Client: The target is a bacterial CBS domain-containing protein: MKTVRDVLNATGNEIISIAPHATVFEALRLLARKNVGAVLVMEGDRLVGIMSERDYARKVIMRGKSSKDTPVREIMTSQVLVVTPGSSLEDCMALMADKNIRHLPVVKEGEVSGVISIRDVVKALVAEKRRG

The starting antibody Fv, numbered sequentially along each chain, is: VH: QVQLVQSGAEVKKPGASVKVSCKGSGYNITENYMHWVRQAPGQRLEWIGEIFPDSGNAKYNQKFKGRVTLTVDISASTAYMELSSLRSEDTAVYYCARSKGGILSSYLDIWGQGTLVTVSS VL: DVVMTQSPLSLPVTPGEPASISCRSSQSLLYGNNINFLNWYLQKPGQSPQLLIYGASNRASGVPDRFSGSGSGTDFTLKISRVEAEDVGVYYCMQSLQFPFTFGQGTKVEIK

Structure prediction before any mutation:
């Protein structure tokens, strides 16, 4: 019954993105301003990667790099897995668990239409139980 | 109305260069990759490369490595393909095409009318 | 490079009858959960190619519903439920998963 579409409708589907040549520092400011854990890395309408707070911690801080000198493309996940609006929440959770990822871009008719997080999925399931 | 309008036919000698233009209208050219594809007489379509207008980042089919350069003049909304060291087998119709899609690769939804480049001695 | 193979290469048709074109890829075009990077184009005589189908099964804007695409992985099919005279031309499949993008040989559809 619950699908990715339902979660996006409840949490919003604003595309929060940054260019691959932008600095990690710029990406962190965007994450903070938008209060999200990951940003899509896009060149025009093409999704080329995803960068998370986890990537920053592991690939910048832990390696002693400067976020102001490191471009997003250097640390982003470039092999991005996606789901569709019709995908079930169970399938999303299974994919996230199997691949050890917390965010999935949502693709509708060949275009990026949102991002879903495991936190969003859990909140949707909790909200459904309270209704019921 | 989205359109891609290309420059006219060209006749070149072996060893020369050609620069084909592709003017976009009806959309913001900086929003999409621009691709180039050619078709030699009686042959299948062949992908040459792509460029993202805003960054100038380009990828090329290795078959053309070192001979093709893709550029964009954003202010003129015009993409260019330059092919150097021309050979007779470069005789083909050259197309520009806009891509759409959001995942790593794209589909080519709008095509220019094509530019015939003839290479003969 | 991913090799795209079309069958048949020549397809004479009678208007009003169905037509079917096969496209096979040397590698899977399936990405992620269920996204296939296979596209179909029609090149009418004297014209540039025009997009018919993207993502294996999605009709492009303005394409009549007599055109349909199906398949997944390495085997794909374009069907025309009732061929019309305006449908003549060369049909190409294209993979857009891996660079360089590659096209099939083309299938020439013509009225017999």
């Amino acid at each position: 019954m619950k699908t990715v579409r339902d979660v996006l409708n409840a949490t919003g589907n604003e595309i929060i993105s940054i260019a691959p040549h932008a600095t990690v520092f710029e990406a962190l400011r965007l994450l903070a301003r938008k209060n999200v854990g990951a940003v899509l890395v896009m060149e025009g309408d093409r999704l080329v990667g995803i960068m998370s707070e986890r990537d920053y911690a592991r690939k910048v801080i832990m390696r002693g790099k400067s976020s102001k000198d490191t471009p997003v493309r250097e640390i982003m996940t470039s092999q991005v897995l996606v789901v569709t609006p019709g995908s079930s929440l169970e399938d999303c959770m299974a994919l996230m668990a199997d691949k050890n990822i917390r965010h999935l871009p949502v693709v509708k008719e060949g275009e990026v239409s949102g991002v879903i997080s495991i936190r969003d999925v859990v909140k949707a399931l909790v909200a459904e139980k309270r209704r019921g | 109305q989205v359109q891609l309008v290309q420059s006219g036919a060209e006749v070149k000698k072996p060893g020369a260069s050609v620069k084909v233009s592709c003017k976009g209208s009806g959309y913001n050219i900086t929003e999409n990759y621009m691709h180039w594809v050619r078709q030699a007489p009686g042959q299948r379509l062949e992908w040459i490369g792509e460029i993202f207008p805003d960054s100038g980042n380009a990828k090329y089919n290795q078959k053309f490595k070192g001979r093709v350069t893709l550029t964009v003049d954003i202010s003129a909304s015009t993409a260019y393909m330059e092919l150097s060291s021309l050979r007779s087998e470069d005789t083909a119709v050259y197309y520009c095409a806009r891509s759409k899609g959001g995942i790593l690769s794209s589909y080519l939804d709008i095509w220019g009318q094509g530019t015939l480049v003839t290479v003969s001695s | 490079d991913v090799v795209m193979t079309q069958s048949p290469l020549s397809l004479p048709v009678t208007p009003g009858e169905p037509a079917s074109i096969s496209c096979r890829s040397s590698q899977s075009l399936l990405y992620g959960n269920n996204i296939n990077f296979l596209n179909w184009y029609l090149q009418k005589p004297g014209q540039s190619p025009q997009l018919l189908i993207y993502g294996a099964s999605n009709r492009a804007s303005g394409v009549p519903d007599r055109f349909s695409g199906s398949g997944s992985g390495t085997d794909f099919t374009l069907k025309i439920s009732r061929v019309e005279a305006e449908d003549v031309g060369v049909y190409y499949c294209m993979q857009s998963l891996q660079f360089p993008f590659t096209f099939g040989q083309g299938t020439k559809v013509e009225i017999k």

Consultant: Every structure and binding outcome here is a computed prediction, not an experimental measurement.

Client: Would you expect the heavy-chain mutations H:K100->E and H:I103->L to destabilise the complex?

Consultant: Yes, it is predicted to be greatly destabilised. In CDR-H3, H:K100 forms a salt bridge with the target's E111, and H:I103 rests against V82 and V107 (target residues carry no prefix). The mutant cannot be placed reliably. A glutamate facing E111 could turn attraction into repulsion, though the leucine may also contribute. The starting design remains our template, the best so far.

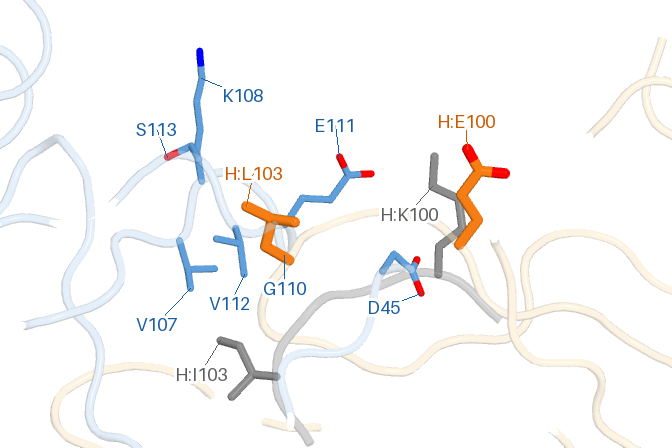
H:K100->E and H:I103->L overlaid on the template's pose near V107 and E111, with old side chains gray, new ones orange and target residues blue. In every panel, a dashed line is a polar contact in that particular model; the discussion ignores those that don't recur across predictions.

Client: Is it true that H:L104->P with the light-chain mutation L:G32->S would leave binding unaffected?

Consultant: No, predicted binding rises. Proline lacks an amide hydrogen, and it gives up H:L104's backbone hydrogen bond with L47 and packing against V48. However, where L:G32 only grazes L81, serine packs against V82 and hydrogen-bonds to its backbone. L:Y31 shifts its packing from V80 to V82, and L:N34 reaches T84. These gains may outweigh the losses. Both mutations enter the template.

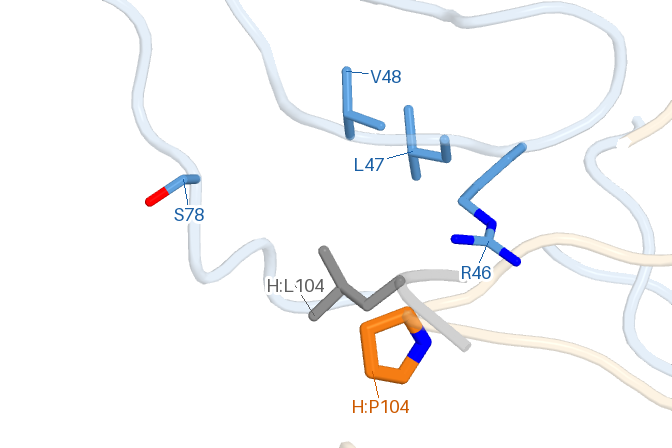
H:L104->P beside target residues R46, L47 and V48.

Client: Would the L:S32->Y design be a stronger or a weaker candidate?

Consultant: Neither; it seems equivalent in the predictions. Tyrosine trades serine's V82 contacts for a hydrogen bond to Q79 and packing against Q79 and L81, while L:N34 loses T84. The exchange appears to balance out, and the template keeps serine.

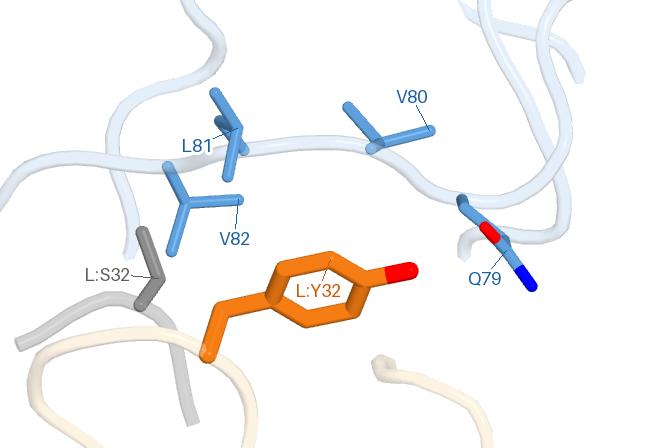
L:S32->Y with target residues Q79, L81 and V82.

Client: Does H:E50->Q make this a weaker binder?

Consultant: Yes, it is predicted to be far weaker. H:E50 in CDR-H2 forms a salt bridge with R46. Glutamine is similar in size but neutral, and with it no dependable binding mode emerges, which suggests that the charge itself matters. Glutamate stays.

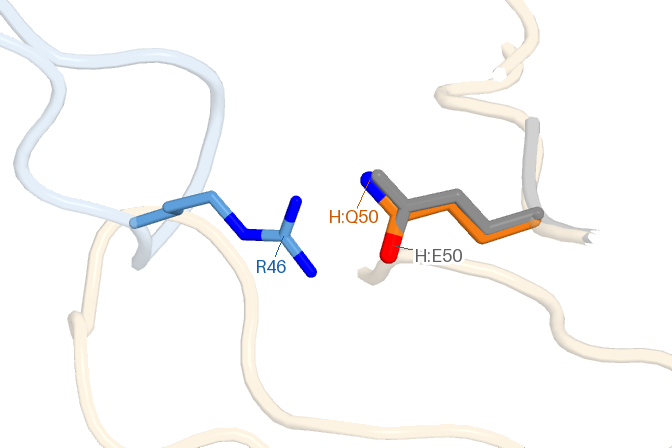
H:E50->Q overlaid on the template's pose beside target residue R46.

Client: Predict the consequence of H:F52->R for target engagement.

Consultant: Probably much weaker engagement, with no trustworthy modelled complex. The H:F52 ring lies against E43 and G44. Arginine might seem a good partner for acidic E43, but this spot apparently prefers a flat ring to a flexible, charged chain. The template is unchanged.

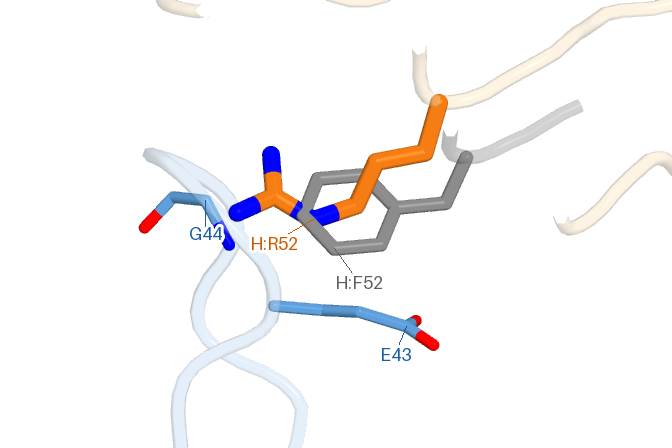
H:F52->R next to target residues E43 and G44.

Client: Does combining H:K100->I, L:S32->D and L:F99->T sacrifice binding strength?

Consultant: Yes, a great deal of predicted strength is lost. In the template, H:K100 brushes D45 and E111, L:S32 bonds to the V82 backbone, and L:F99 grazes R46. The mutant's placement is uncertain. Removing a positive charge and adding a negative one may suit this acidic site poorly, but no single mutation can be blamed. None is kept.

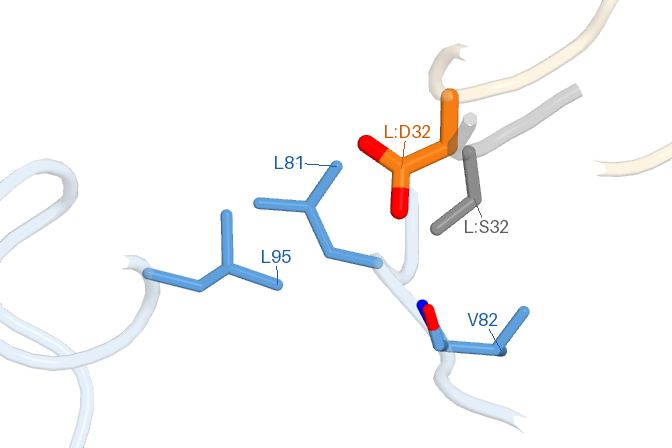
L:S32->D overlaid on the template's pose near target residues L81, V82 and L95.

Client: Would you expect H:G101->A, H:S106->N and L:S32->G to destabilise the complex?

Consultant: Yes, severe destabilisation is predicted. All three original residues make hydrogen bonds: H:G101 through its backbone to D45, H:S106 to R46, and L:S32 to V82. Larger side chains might crowd CDR-H3 while the light chain loses a hydroxyl, but there is no reliable structure to confirm that. The template stands.

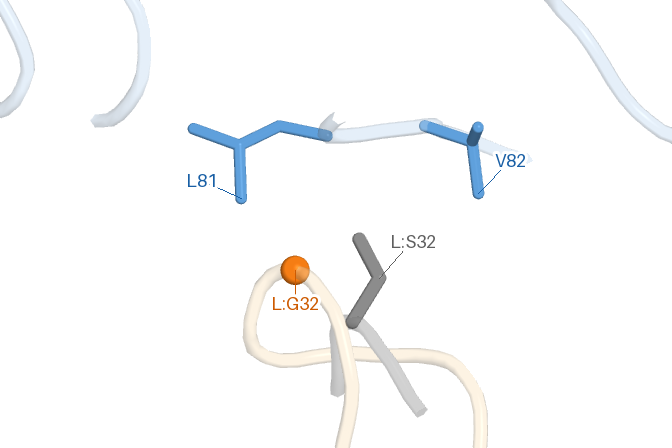
L:S32->G beside target residues L81 and V82.

Client: Is it true that H:S99->N would leave binding unaffected?

Consultant: Yes, predicted binding is essentially unaffected. Serine only skims D45 and R46, whereas asparagine hydrogen-bonds to R46. Elsewhere, L:I35 replaces L:N34 against T84, and packing is lost between H:I103 and V107 and between L:S32 and V82. Those losses may cancel the new bond, and the mutation is not carried forward.

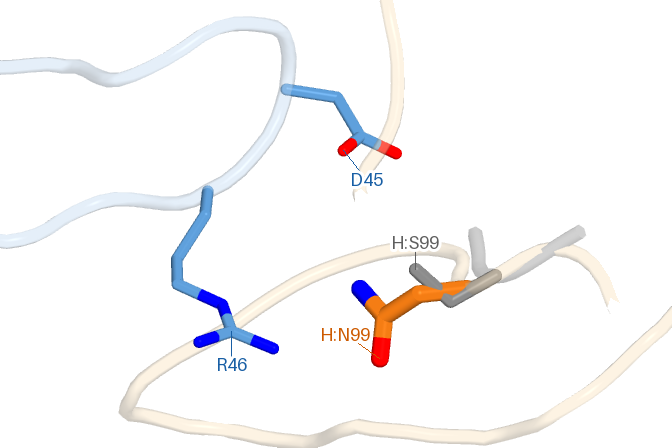
H:S99->N with target residues D45 and R46.

Client: Would a design with H:Y33->F, H:A58->T and H:S99->G be a stronger or a weaker candidate?

Consultant: Stronger, the predictions suggest. Phenylalanine loses tyrosine's hydrogen bond to E43 but keeps the ring against E43 and R46, and H:N57 now bonds to E43. H:E31 loses its backbone bond with D45. Position H:58 has no lasting target contact either way, and H:G99 gives up serine's faint ones. The contacts alone don't explain the gain. This becomes the template.

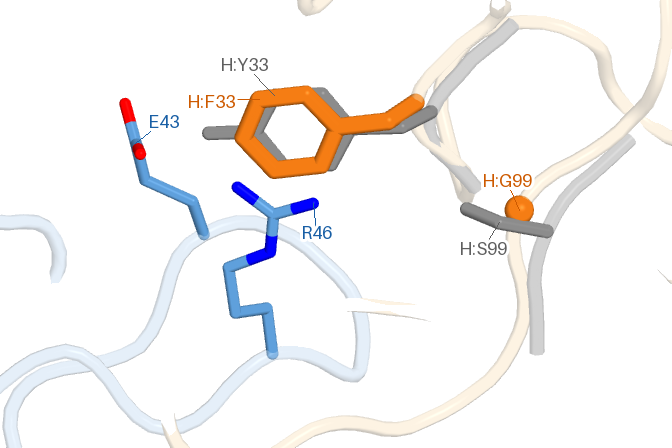
H:Y33->F and H:S99->G near target residues E43 and R46.

Client: Do H:S55->T, H:K100->P and H:P104->L make this a weaker binder?

Consultant: Yes, it is expected to be much weaker, with no settled position on the target. The original contacts are all slight: H:S55 with E43, H:K100 with D45 and E111, and H:P104 with R46. Leucine at H:104 is accommodated in the starting design, so proline distorting the loop at H:100 is a plausible but unproven cause. We keep the template.

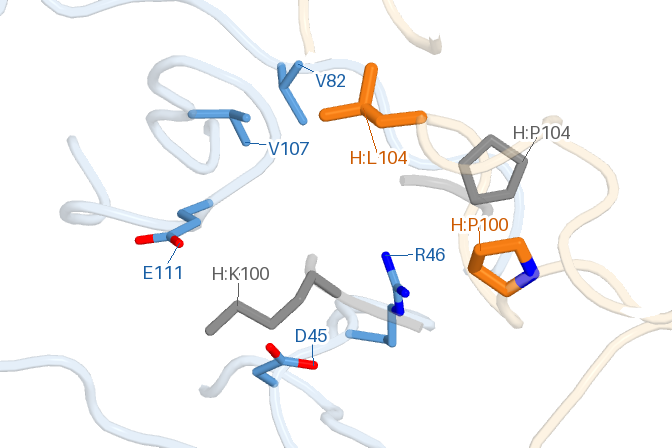
H:P104->L and H:K100->P with target residues D45, R46 and E111.

Client: Predict the consequence of H:N32->K, H:F33->Y and H:K100->P for target engagement.

Consultant: Probably far weaker engagement; the modelled complex is unreliable. In the template, H:N32 lightly contacts D45 and H:F33 lies against E43 and R46, as tyrosine does in earlier designs. That points toward the recurring proline or the long lysine at H:32, without separating them. All three are set aside.

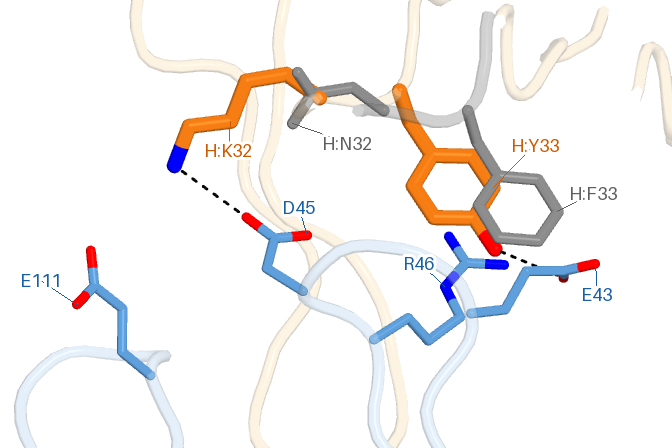
H:F33->Y and H:N32->K near target residues E43, D45 and R46.

Client: Do H:F33->T, H:S105->H and L:Y31->V sacrifice binding strength?

Consultant: Yes, computed strength falls sharply, and the new contacts cannot be assigned. Two rings disappear: H:F33 against E43 and R46, and L:Y31, which packs against V82 and bonds to the V80 backbone. Short, branched side chains probably cannot cover those surfaces, and histidine may crowd R46, which H:S105 just reaches. The template is retained.

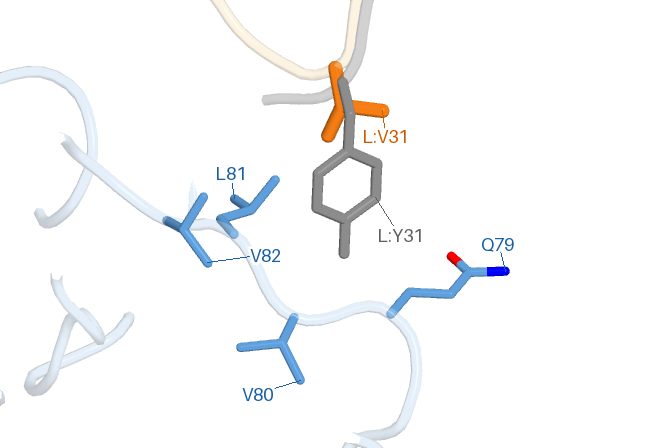
L:Y31->V overlaid on the template's pose beside target residues Q79 to V82.

Client: Would you expect H:G102->A to destabilise the complex?

Consultant: No, it is predicted to be stabilised. Alanine keeps glycine's backbone hydrogen bonds with L47 and G110, adds one with D45, and packs against E111. H:E31 regains its D45 bond and H:S105 settles against R46, although H:I103 loses V107. The methyl group may fill a small space while steadying the loop. It joins the template.

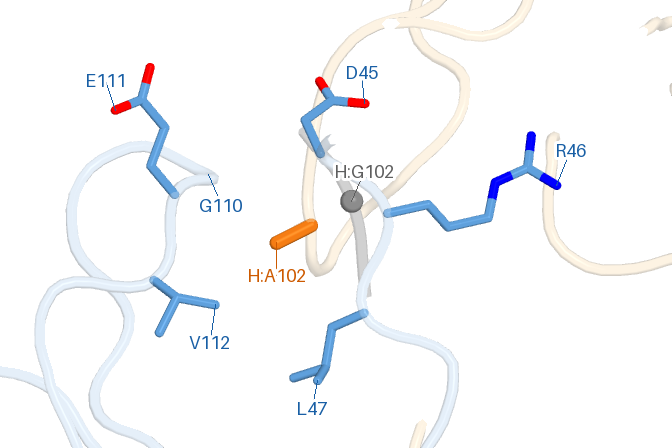
H:G102->A among target residues D45, L47, G110 and E111.

Client: Is it true that H:I103->L and H:S106->G would leave binding unaffected?

Consultant: No, predicted binding drops. Leucine packs against V82 where isoleucine meets L47. Glycine loses serine's hydrogen bond to R46, and H:S105 stops packing there too. A looser hold on R46 is a reasonable explanation, though the shifted hydrophobic contact may also count. Neither is adopted.

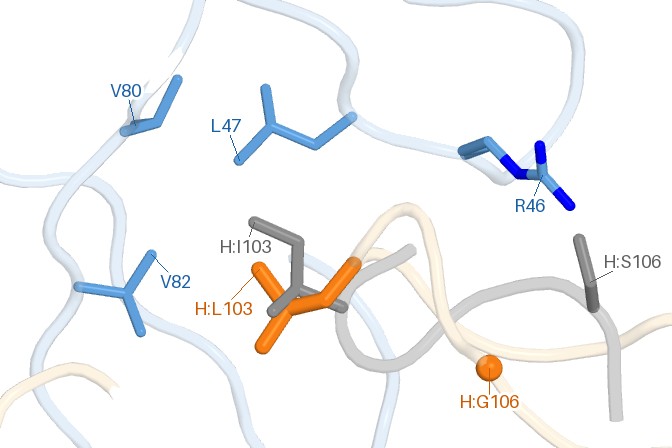
H:I103->L and H:S106->G with target residues R46, L47 and V82.

Client: Would the H:G99->S design be a stronger or a weaker candidate?

Consultant: Far weaker, by prediction. Glycine grazes D45; serine also grazes R46, while H:S105 loses its packing against R46. These small changes hardly account for so large a drop, so the loop may need glycine's compactness or backbone freedom. This lone reversal shows that glycine matters in the present template, and it stays.

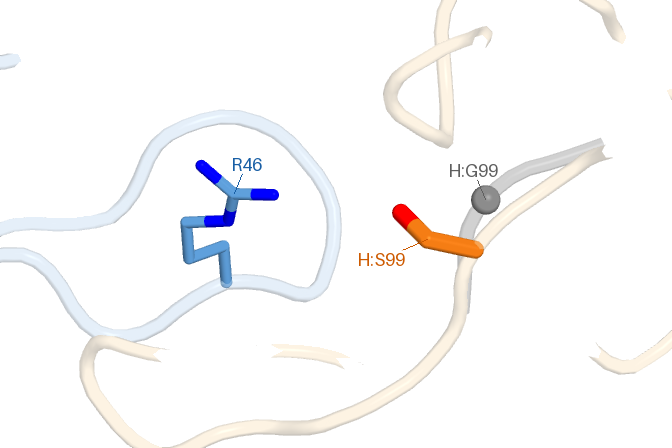
H:G99->S beside target residue R46.

Client: Which design is best overall?

Consultant: The one carrying H:Y33->F, H:A58->T, H:S99->G, H:G102->A, H:L104->P and L:G32->S. It is predicted to bind far better than the start, with a confidently modelled interface.

Its sequence is: VH: QVQLVQSGAEVKKPGASVKVSCKGSGYNITENFMHWVRQAPGQRLEWIGEIFPDSGNTKYNQKFKGRVTLTVDISASTAYMELSSLRSEDTAVYYCARGKGAIPSSYLDIWGQGTLVTVSS VL: DVVMTQSPLSLPVTPGEPASISCRSSQSLLYSNNINFLNWYLQKPGQSPQLLIYGASNRASGVPDRFSGSGSGTDFTLKISRVEAEDVGVYYCMQSLQFPFTFGQGTKVEIK

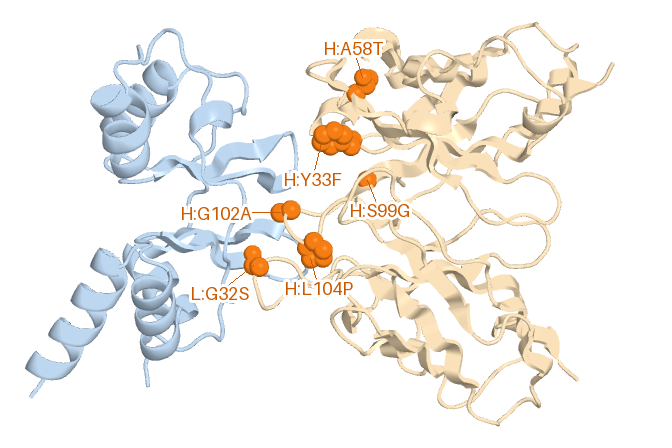
The whole final complex, with the target pale blue, the binder pale orange and side chains that differ from the start as orange spheres.

Client: What does this target want from a binder?

Consultant: The predictions favor surrounding R46 with a negative charge at H:50, an aromatic ring at H:33 and small polar residues at H:105 and H:106. Nearby, a ring at H:52 covers E43 and G44, H:N57 bonds to E43, and H:E31 and H:N32 bond to D45.

In CDR-H3, they favor glycine at H:99 and alanine at H:102, with H:G101 and H:A102 supplying backbone hydrogen bonds and hydrophobic H:I103 meeting L47. On the light chain, L:Y31, L:S32, L:N34 and L:I35 hold the V80 to V82 stretch, while L:Y54 meets E109. Position H:99 is selective in this setting, whereas L:32 accepts tyrosine in an earlier template.

Single mutations argue against neutralising H:E50, putting arginine at H:52 or restoring serine at H:99. Replacing H:K100, H:S106 or L:Y31, or removing the ring at H:33, also looks unfavorable, though that evidence comes only from combined mutations.